Nanobody replacements against a HicB family antitoxin

The surface this nanobody comes to cover combines beta strands, a helix and loops bearing acidic side chains. It belongs to the HicB family antitoxin of a type II toxin-antitoxin system from Acidobacteriota.

The target, possibly one domain of the full protein: MKSEAVSLPVIAGVPLDCSFWLEDDGWSGVCERLSVIVRGGSFEDAKKNMEAALQDHIERVLCEHLGRSSQRIA

The starting nanobody: QVQLVETGGGLVQAGGSLRLSCAASGRGFSTYDMAWFRQAPGTEREFVALISSKGITLYADSVKGRFVISRDNDKNMAYLQMNSLKSEDTAIYYCGAVSSSPPVVSIYPSSYDYWGQGTQVTVSS

In silico complex, binder last:
Amino acid sequence: MKSEAVSLPVIAGVPLDCSFWLEDDGWSGVCERLSVIVRGGSFEDAKKNMEAALQDHIERVLCEHLGRSSQRIA
Amino acid sequence: QVQLVETGGGLVQAGGSLRLSCAASGRGFSTYDMAWFRQAPGTEREFVALISSKGITLYADSVKGRFVISRDNDKNMAYLQMNSLKSEDTAIYYCGAVSSSPPVVSIYPSSYDYWGQGTQVTVSS
Repeated sequence: MKSEAVSLPVIAGVPLDCSFWLEDDGWSGVCERLSVIVRGGSFEDAKKNMEAALQDHIERVLCEHLGRSSQRIA
Repeated sequence: QVQLVETGGGLVQAGGSLRLSCAASGRGFSTYDMAWFRQAPGTEREFVALISSKGITLYADSVKGRFVISRDNDKNMAYLQMNSLKSEDTAIYYCGAVSSSPPVVSIYPSSYDYWGQGTQVTVSS
């Protein structure tokens, strides 16, 4: 019997609807599905901040599912 | 810097309503993002609702359609109107605040700099 451990990279895309709008002191953006609000001085800044915030949220969720220990940090 | 005091908690029957208030003292309330979190015994502090300095609101899925967050910048107050209360809403409710204009308005407790002492909400069946 022979077993072989391999690392399989998996890439998955999840479309996330985000809304952006200009307010009197800058841009705001929201992703309601993942409960994220961002701000930026331009649309591009708000979009970059949203992408970073969404990435951070997804990484936290994945780390909890894939690398969970019995330890909790409050 | 701001100090926060929650009021309005109490005992209420399931299906009932309560309105929580968060009174802020100090300068610059209109520039703060405000949030409500709750904590039941043996659990971590859970996001309930937030309202940005610009009035943008977000809600936890568990309270959507039942709770309404609002603010009154003239009175330095934030409010949480809680309708159609359920026994699982029983918790200590905390008001949190963070200074204006972070690039991300956070649902995580660690992102909030100021907290009140909490007010108990108990929903009986």

Numbering runs sequentially along each chain, not by an antibody scheme. All structures and outcomes here are computed, not measured. Each design applies its replacements to the running best, initially the starting nanobody, which has no reliably predicted position on the target.

Can you tell me whether S52A+P103Y+Y108F, in the binding loops CDR2 and CDR3, affects binding? The original residues have no dependable contacts.

Prediction: It seems to, and binding weakens. The binder still finds no settled position, so contacts cannot explain the decline.

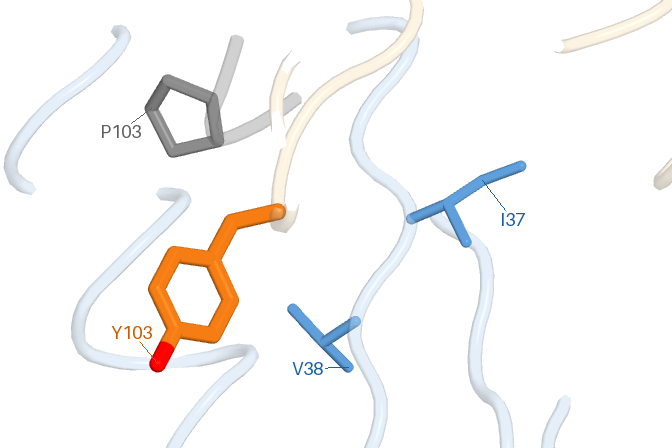
P103Y near target Ile37 and Val38, with the old binder laid onto the new pose, the old side chain gray, the new one orange and target residues blue. Throughout, dashed lines are the polar contacts of just the one model drawn; only those that persist from model to model count as bonds in the text.

Could you say whether the binder attaches better after P103D+V105F, which puts an acid and an aromatic ring at CDR3 positions with no established partners?

Prediction: No, it is expected to attach less well. Its placement stays uncertain. Losing proline may loosen the loop, but that is only an inference from general chemistry.

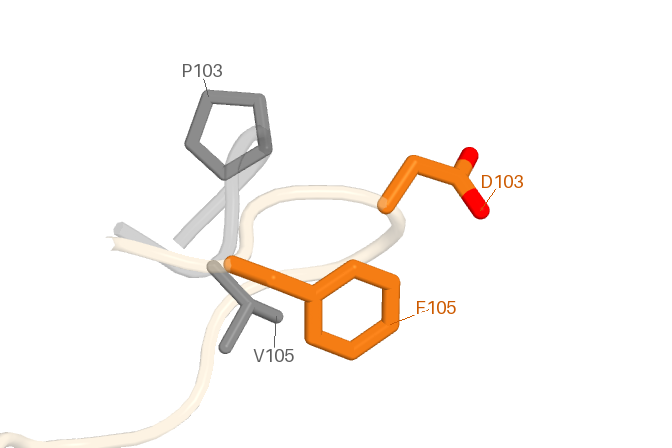
P103D+V105F, with the old binder laid onto the new pose and no target residue close enough to draw.

Is I56Y+L58F+V105L, which enlarges three hydrophobic binder residues whose contacts are unknown, an upgrade over the running best?

Prediction: No, it is a computed downgrade. The added bulk brings no convincing interface, leaving the cause open.

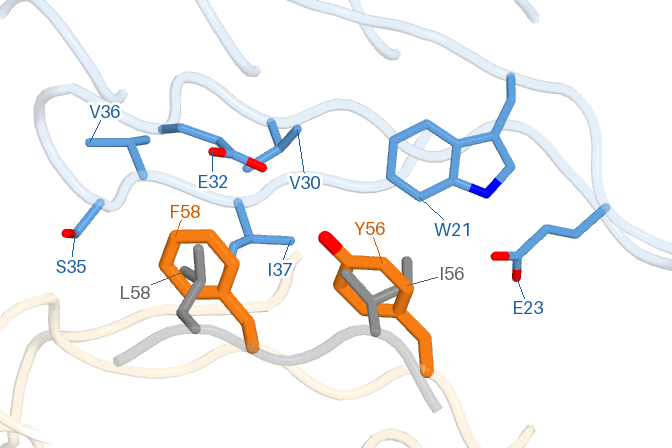
I56Y+L58F among target residues including Trp21, Glu23, Val30 and Ile37.

What happens to binding when the binder carries S101D+Y108T? Neither CDR3 residue has an identifiable partner beforehand.

Prediction: Binding probably deteriorates. The loop gains a charge and loses a ring, but without a trustworthy pose neither change can be tied to a contact.

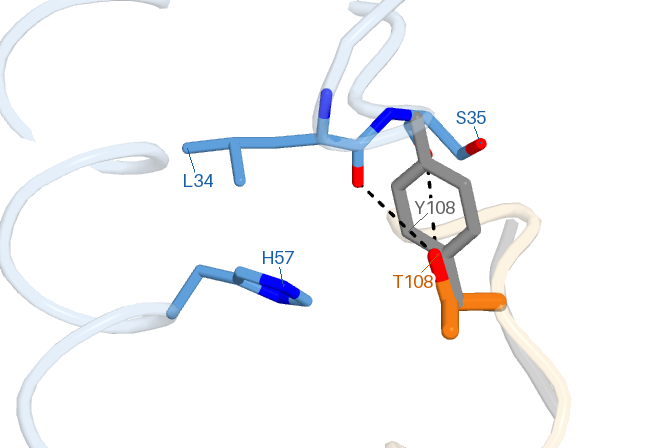
Y108T near target Leu34, Ser35 and His57, with the old binder laid onto the new pose.

Does I56F+V105Y, which puts rings in place of two branched side chains with no assigned contacts, affect binding?

Prediction: Apparently so, with weaker binding expected. The complex remains too uncertain to suggest why, and the starting nanobody is still the running best.

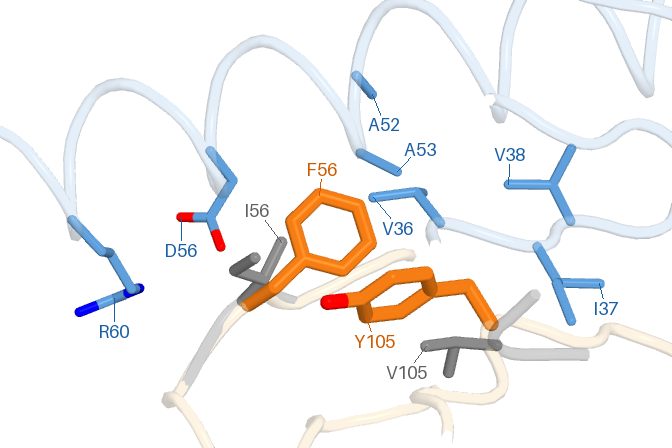
I56F+V105Y with target residues including Ile37, Ala53 and Asp56, the old binder laid onto the new pose.

Does the binder attach better after S53Y+Y108W+S111D? These positions, the first in CDR2 and the others in CDR3, have no reliable contacts so far.

Prediction: Yes, it is predicted to attach far better, and this becomes the running best. A definite pose appears. Binder Tyr53 hydrogen bonds to target Asp25 and rests against Arg39. Binder Trp108 lies on His57, Arg60 and Val61 of the target helix, while binder Asp111 forms a salt bridge with that same arginine. Anchoring two separate patches plausibly fixes the orientation, though no single replacement can take the credit.

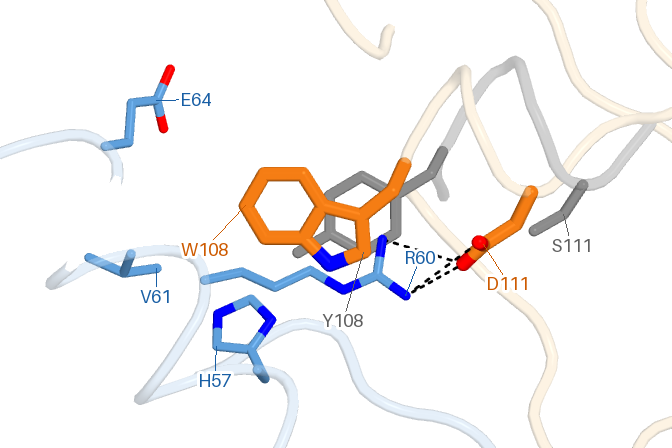
Y108W+S111D beside target His57, Arg60, Val61 and Glu64.

Is S100Q+P103S+W108Q an upgrade? Binder Ser100 and Pro103 make backbone hydrogen bonds with target Arg39, the proline also meets target Asn49, and binder Trp108 covers the helix.

Prediction: No, it is a large downgrade in the model, and the pose is no longer dependable. Glutamine probably cannot supply tryptophan's broad flat surface, and serine may leave the loop more flexible than proline does.

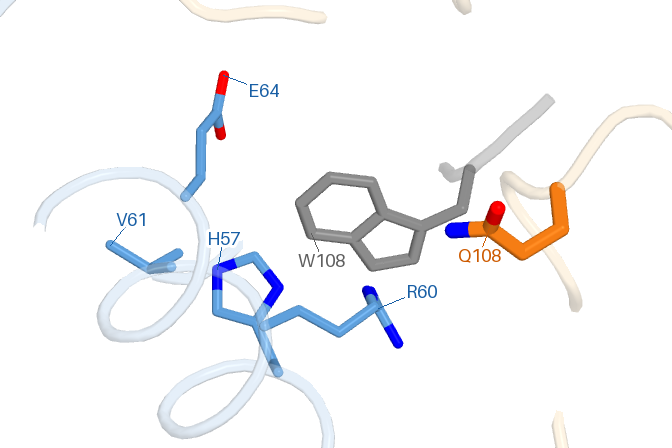
W108Q beside target His57, Arg60, Val61 and Glu64.

What happens with K54Q+I56V+S100L? Binder Lys54 forms salt bridges with target Asp24 and Asp25, Ile56 sits against target Trp21 and Ile37, and Ser100 has its backbone bond with target Arg39.

Prediction: Binding probably deteriorates sharply. The binder cannot be placed with confidence. Removing a positive charge from beside the acidic loop is one likely cause, although the other replacements may contribute.

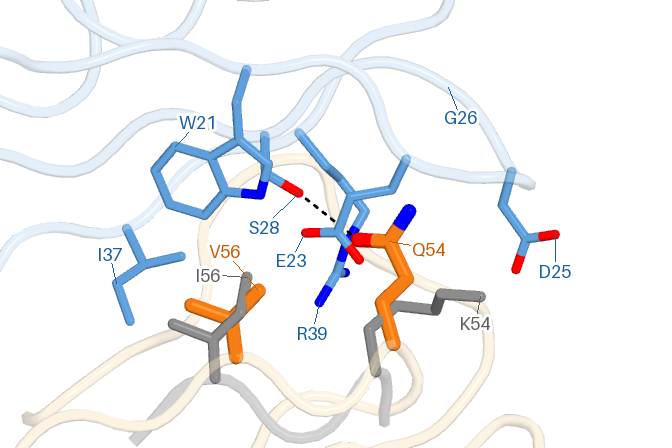
K54Q+I56V among target residues including Trp21, Glu23, Asp25 and Ile37.

Can you tell me whether W108M+S110D affects binding? Binder Trp108 lies across target His57, Arg60 and Val61, while binder Ser110 only grazes that arginine.

Prediction: It seems to, and binding weakens greatly. No clear pose survives. An acid near target Arg60 looks attractive, but any benefit may be outweighed by exchanging a rigid ring system for slim, flexible methionine.

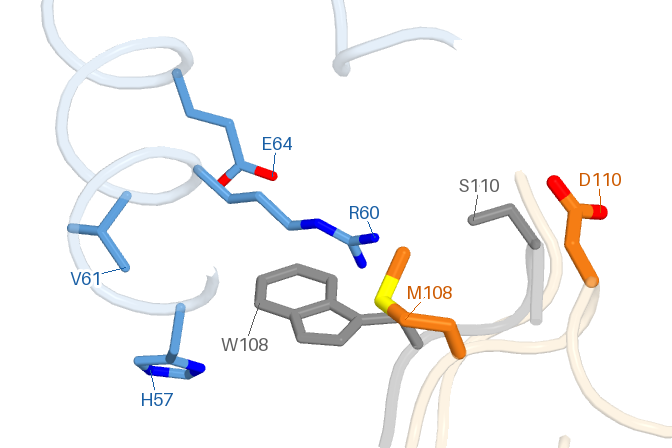
W108M+S110D near target His57, Arg60, Val61 and Glu64.

Could you say whether attachment improves after K54T+I107V? Binder Lys54 pairs with target Asp24 and Asp25, and binder Ile107 nestles against target Ser35 and His57.

Prediction: No, the binder is expected to attach less well. Its Thr54 hydrogen bonds to target Glu23, but the salt bridges are gone, and the shorter Val107 scarcely reaches the old partners. A neutral hydrogen bond seems too little compensation for the lost charge pairing and packing.

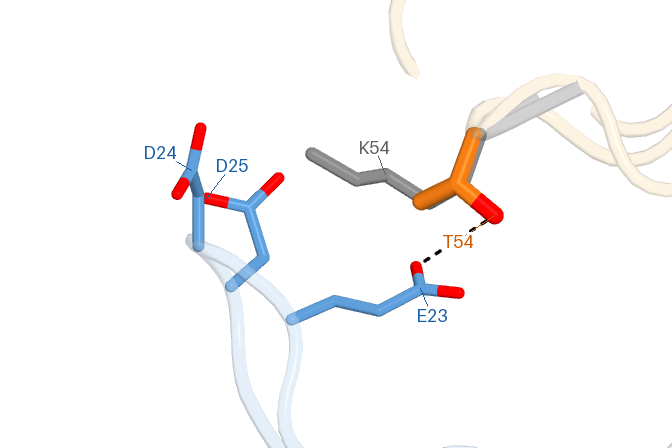
K54T beside target Glu23, Asp24 and Asp25.

Is I56N+S106D an upgrade over the running best? Binder Ile56 touches target Trp21 and Ile37, whereas binder Ser106 has no lasting contact.

Prediction: Yes, it is a large predicted upgrade, and both replacements are carried forward. Binder Asn56 hydrogen bonds to target Glu23, suggesting that an amide suits this border between hydrophobic and acidic surface. Binder Asp106 sits near target Asp56, a normally unfavorable meeting of like charges, so the contacts do not fully explain the size of the gain.

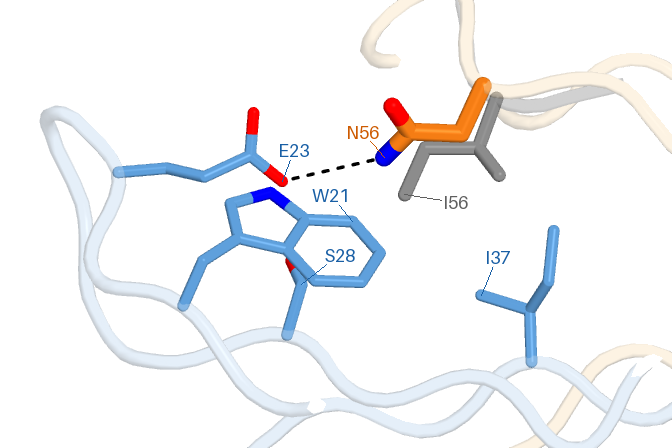
I56N among target Trp21, Glu23, Ser28 and Ile37.

What happens when the binder carries Y53W+I107L? Its Tyr53 hydrogen bonds to target Asp25 and leans on Arg39, and its Ile107 contacts target Ser35 and His57.

Prediction: Binding probably falls steeply, with the placement becoming unreliable. Both replacements look conservative, yet tryptophan lacks tyrosine's hydroxyl and leucine branches differently from isoleucine. Either could spoil the fit.

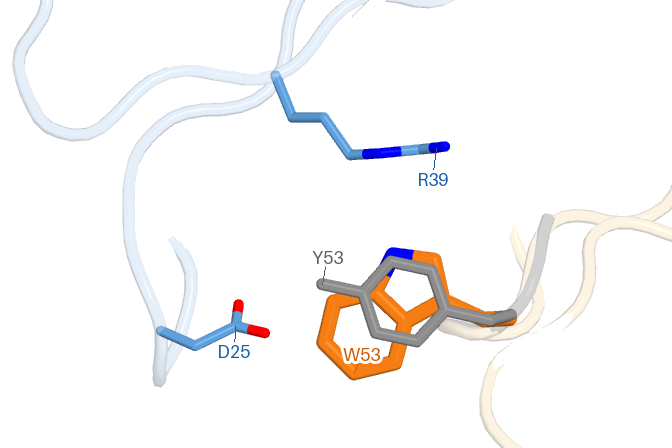
Y53W near target Asp25 and Arg39, with the variant laid onto the earlier design's pose.

Does N56I+I107R affect binding? Binder Asn56 hydrogen bonds to target Glu23, and binder Ile107 rests against target Ser35 and His57.

Prediction: It doesn't appear to, so the running best stays. Binder Ile56 trades the hydrogen bond for contact with target Trp21 and Ile37, while binder Arg107 keeps both neighbors and hydrogen bonds to target Ser35. Elsewhere, binder Phe47 meets target Ser35, Leu50 meets target Ile37, and Lys54 forms a salt bridge with target Glu23. These gains may offset the loss of asparagine.

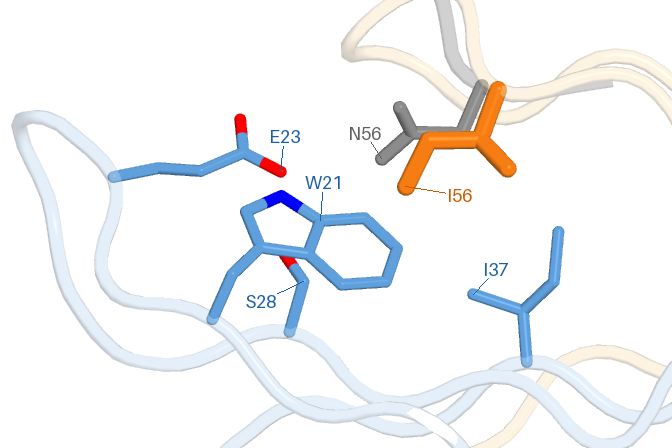
N56I among target Trp21, Glu23, Ser28 and Ile37.

Does the binder attach better after T57W+V104F+V105D? Its Thr57 brushes target Ile37, Val104 sits on target Ala53, and Val105 both touches target Ile37 and bonds to it backbone to backbone.

Prediction: No, it is modelled as attaching far less well, with no credible pose. The large rings may crowd the interface, and aspartate would put a charge against a hydrophobic strand residue.

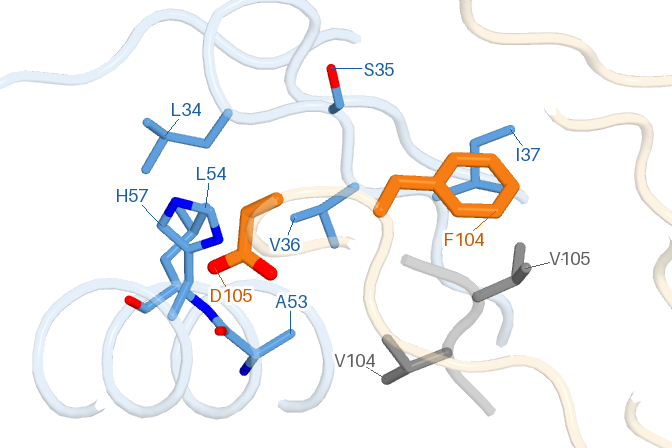
V104F+V105D near target Val36, Ile37, Ala53 and Leu54, with the variant laid onto the earlier design's pose.

Is S100P+P102R an upgrade? Binder Ser100 and Pro102 each make a backbone hydrogen bond with target Arg39.

Prediction: Yes, it is a computed upgrade and becomes the running best. Both backbone bonds persist. Binder Ser52 gains packing against target Ile37, and binder Tyr53 takes over from Lys54 in pressing against target Asp25. Moving the proline may favor the bound loop shape, but contacts at the replaced positions do not explain the improvement.

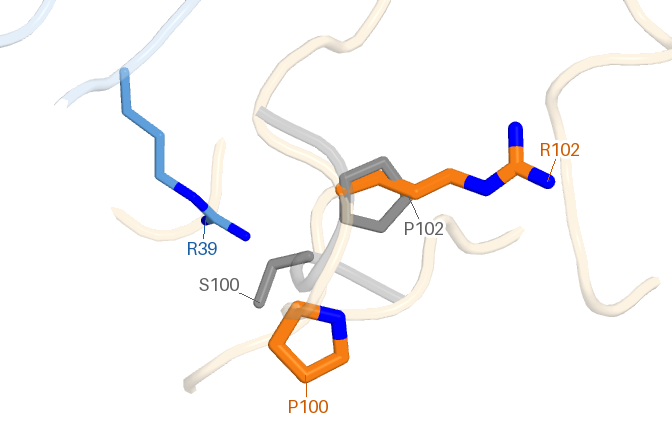
S100P+P102R beside target Arg39.

What happens with V105P+W108Y+P109S? Binder Val105 pairs with the backbone of target Ile37, Trp108 covers the helix and now hydrogen bonds to target His57, and Pro109 has no consistent partner.

Prediction: Binding probably deteriorates greatly, and the pose becomes uncertain. Proline has no backbone hydrogen to donate, which could break the strand pairing, while tyrosine offers the helix less surface than tryptophan.

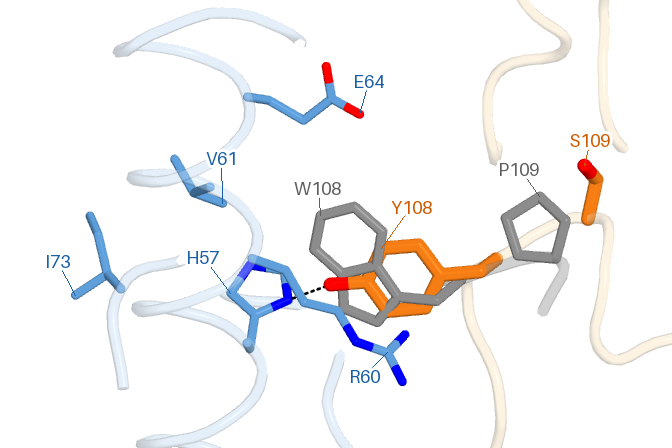
W108Y+P109S with target residues including His57, Arg60, Val61 and Glu64.

Can you tell me whether S52R+S99D affects binding? Binder Ser52 lies against target Ile37, and binder Ser99 just reaches target Arg39.

Prediction: It seems to, and binding weakens. Binder Arg52 still touches target Ile37, adding a salt bridge to Glu23 and a hydrogen bond to Ser28. Binder Asp99 finds no steady partner, though Asp106 gains contacts with target Val36 and His57. However, binder Asn56, Leu58 and Arg102 lose their links to target Glu23, Val36 and Arg39, respectively. The long arginine may compete with the asparagine, disturbing more than it adds.

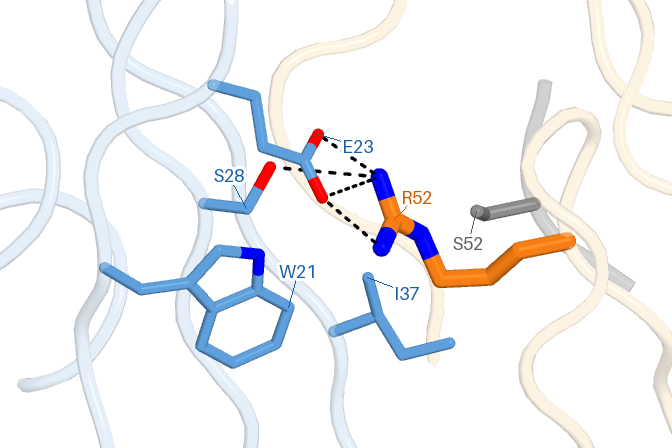
S52R among target Trp21, Glu23, Ser28 and Ile37.

The best design overall carries S53Y+I56N+S100P+P102R+S106D+Y108W+S111D. It has a confidently modelled interface and is predicted to bind far better than the start.

Its sequence: QVQLVETGGGLVQAGGSLRLSCAASGRGFSTYDMAWFRQAPGTEREFVALISYKGNTLYADSVKGRFVISRDNDKNMAYLQMNSLKSEDTAIYYCGAVSPSRPVVDIWPSDYDYWGQGTQVTVSS

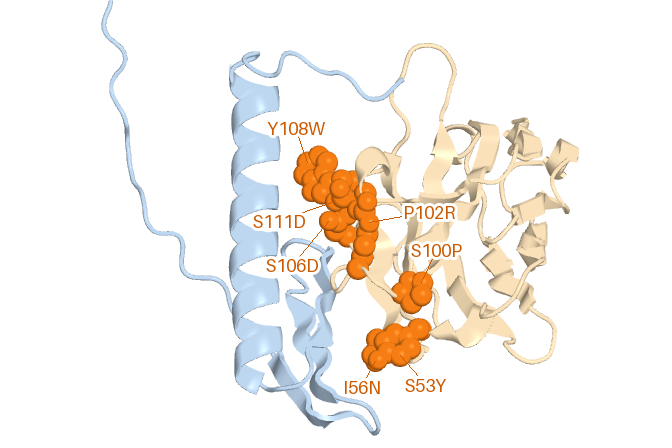
The whole final complex, with the target pale blue, the binder pale orange and side chains that differ from the start as orange spheres.

What does this target want from a binder? In CDR2, the predictions favor hydrogen bond donors and positive charge facing target Glu23, Asp24 and Asp25, supplied by binder Tyr53, Lys54 and Asn56. Beside them, binder Leu50, a small Ser52 and Leu58 cover the strand surface around target Ile37.

In CDR3, they favor a backbone able to pair with target Ile37 and Arg39, with proline at binder positions 100 and 103 and compact hydrophobic residues at 104 and 105. Against the helix, they favor binder Trp108, with Ser110 and acidic Asp111 engaging target Arg60. Binder position 107 can reach target His57 with isoleucine or arginine.

The predictions argue against replacing binder Tyr53 or Trp108, neutralizing Lys54, enlarging Ser52, or putting bulk, charge or proline into the valine pair at 104 and 105. Because every design combines replacements, these preferences for individual positions remain inferences.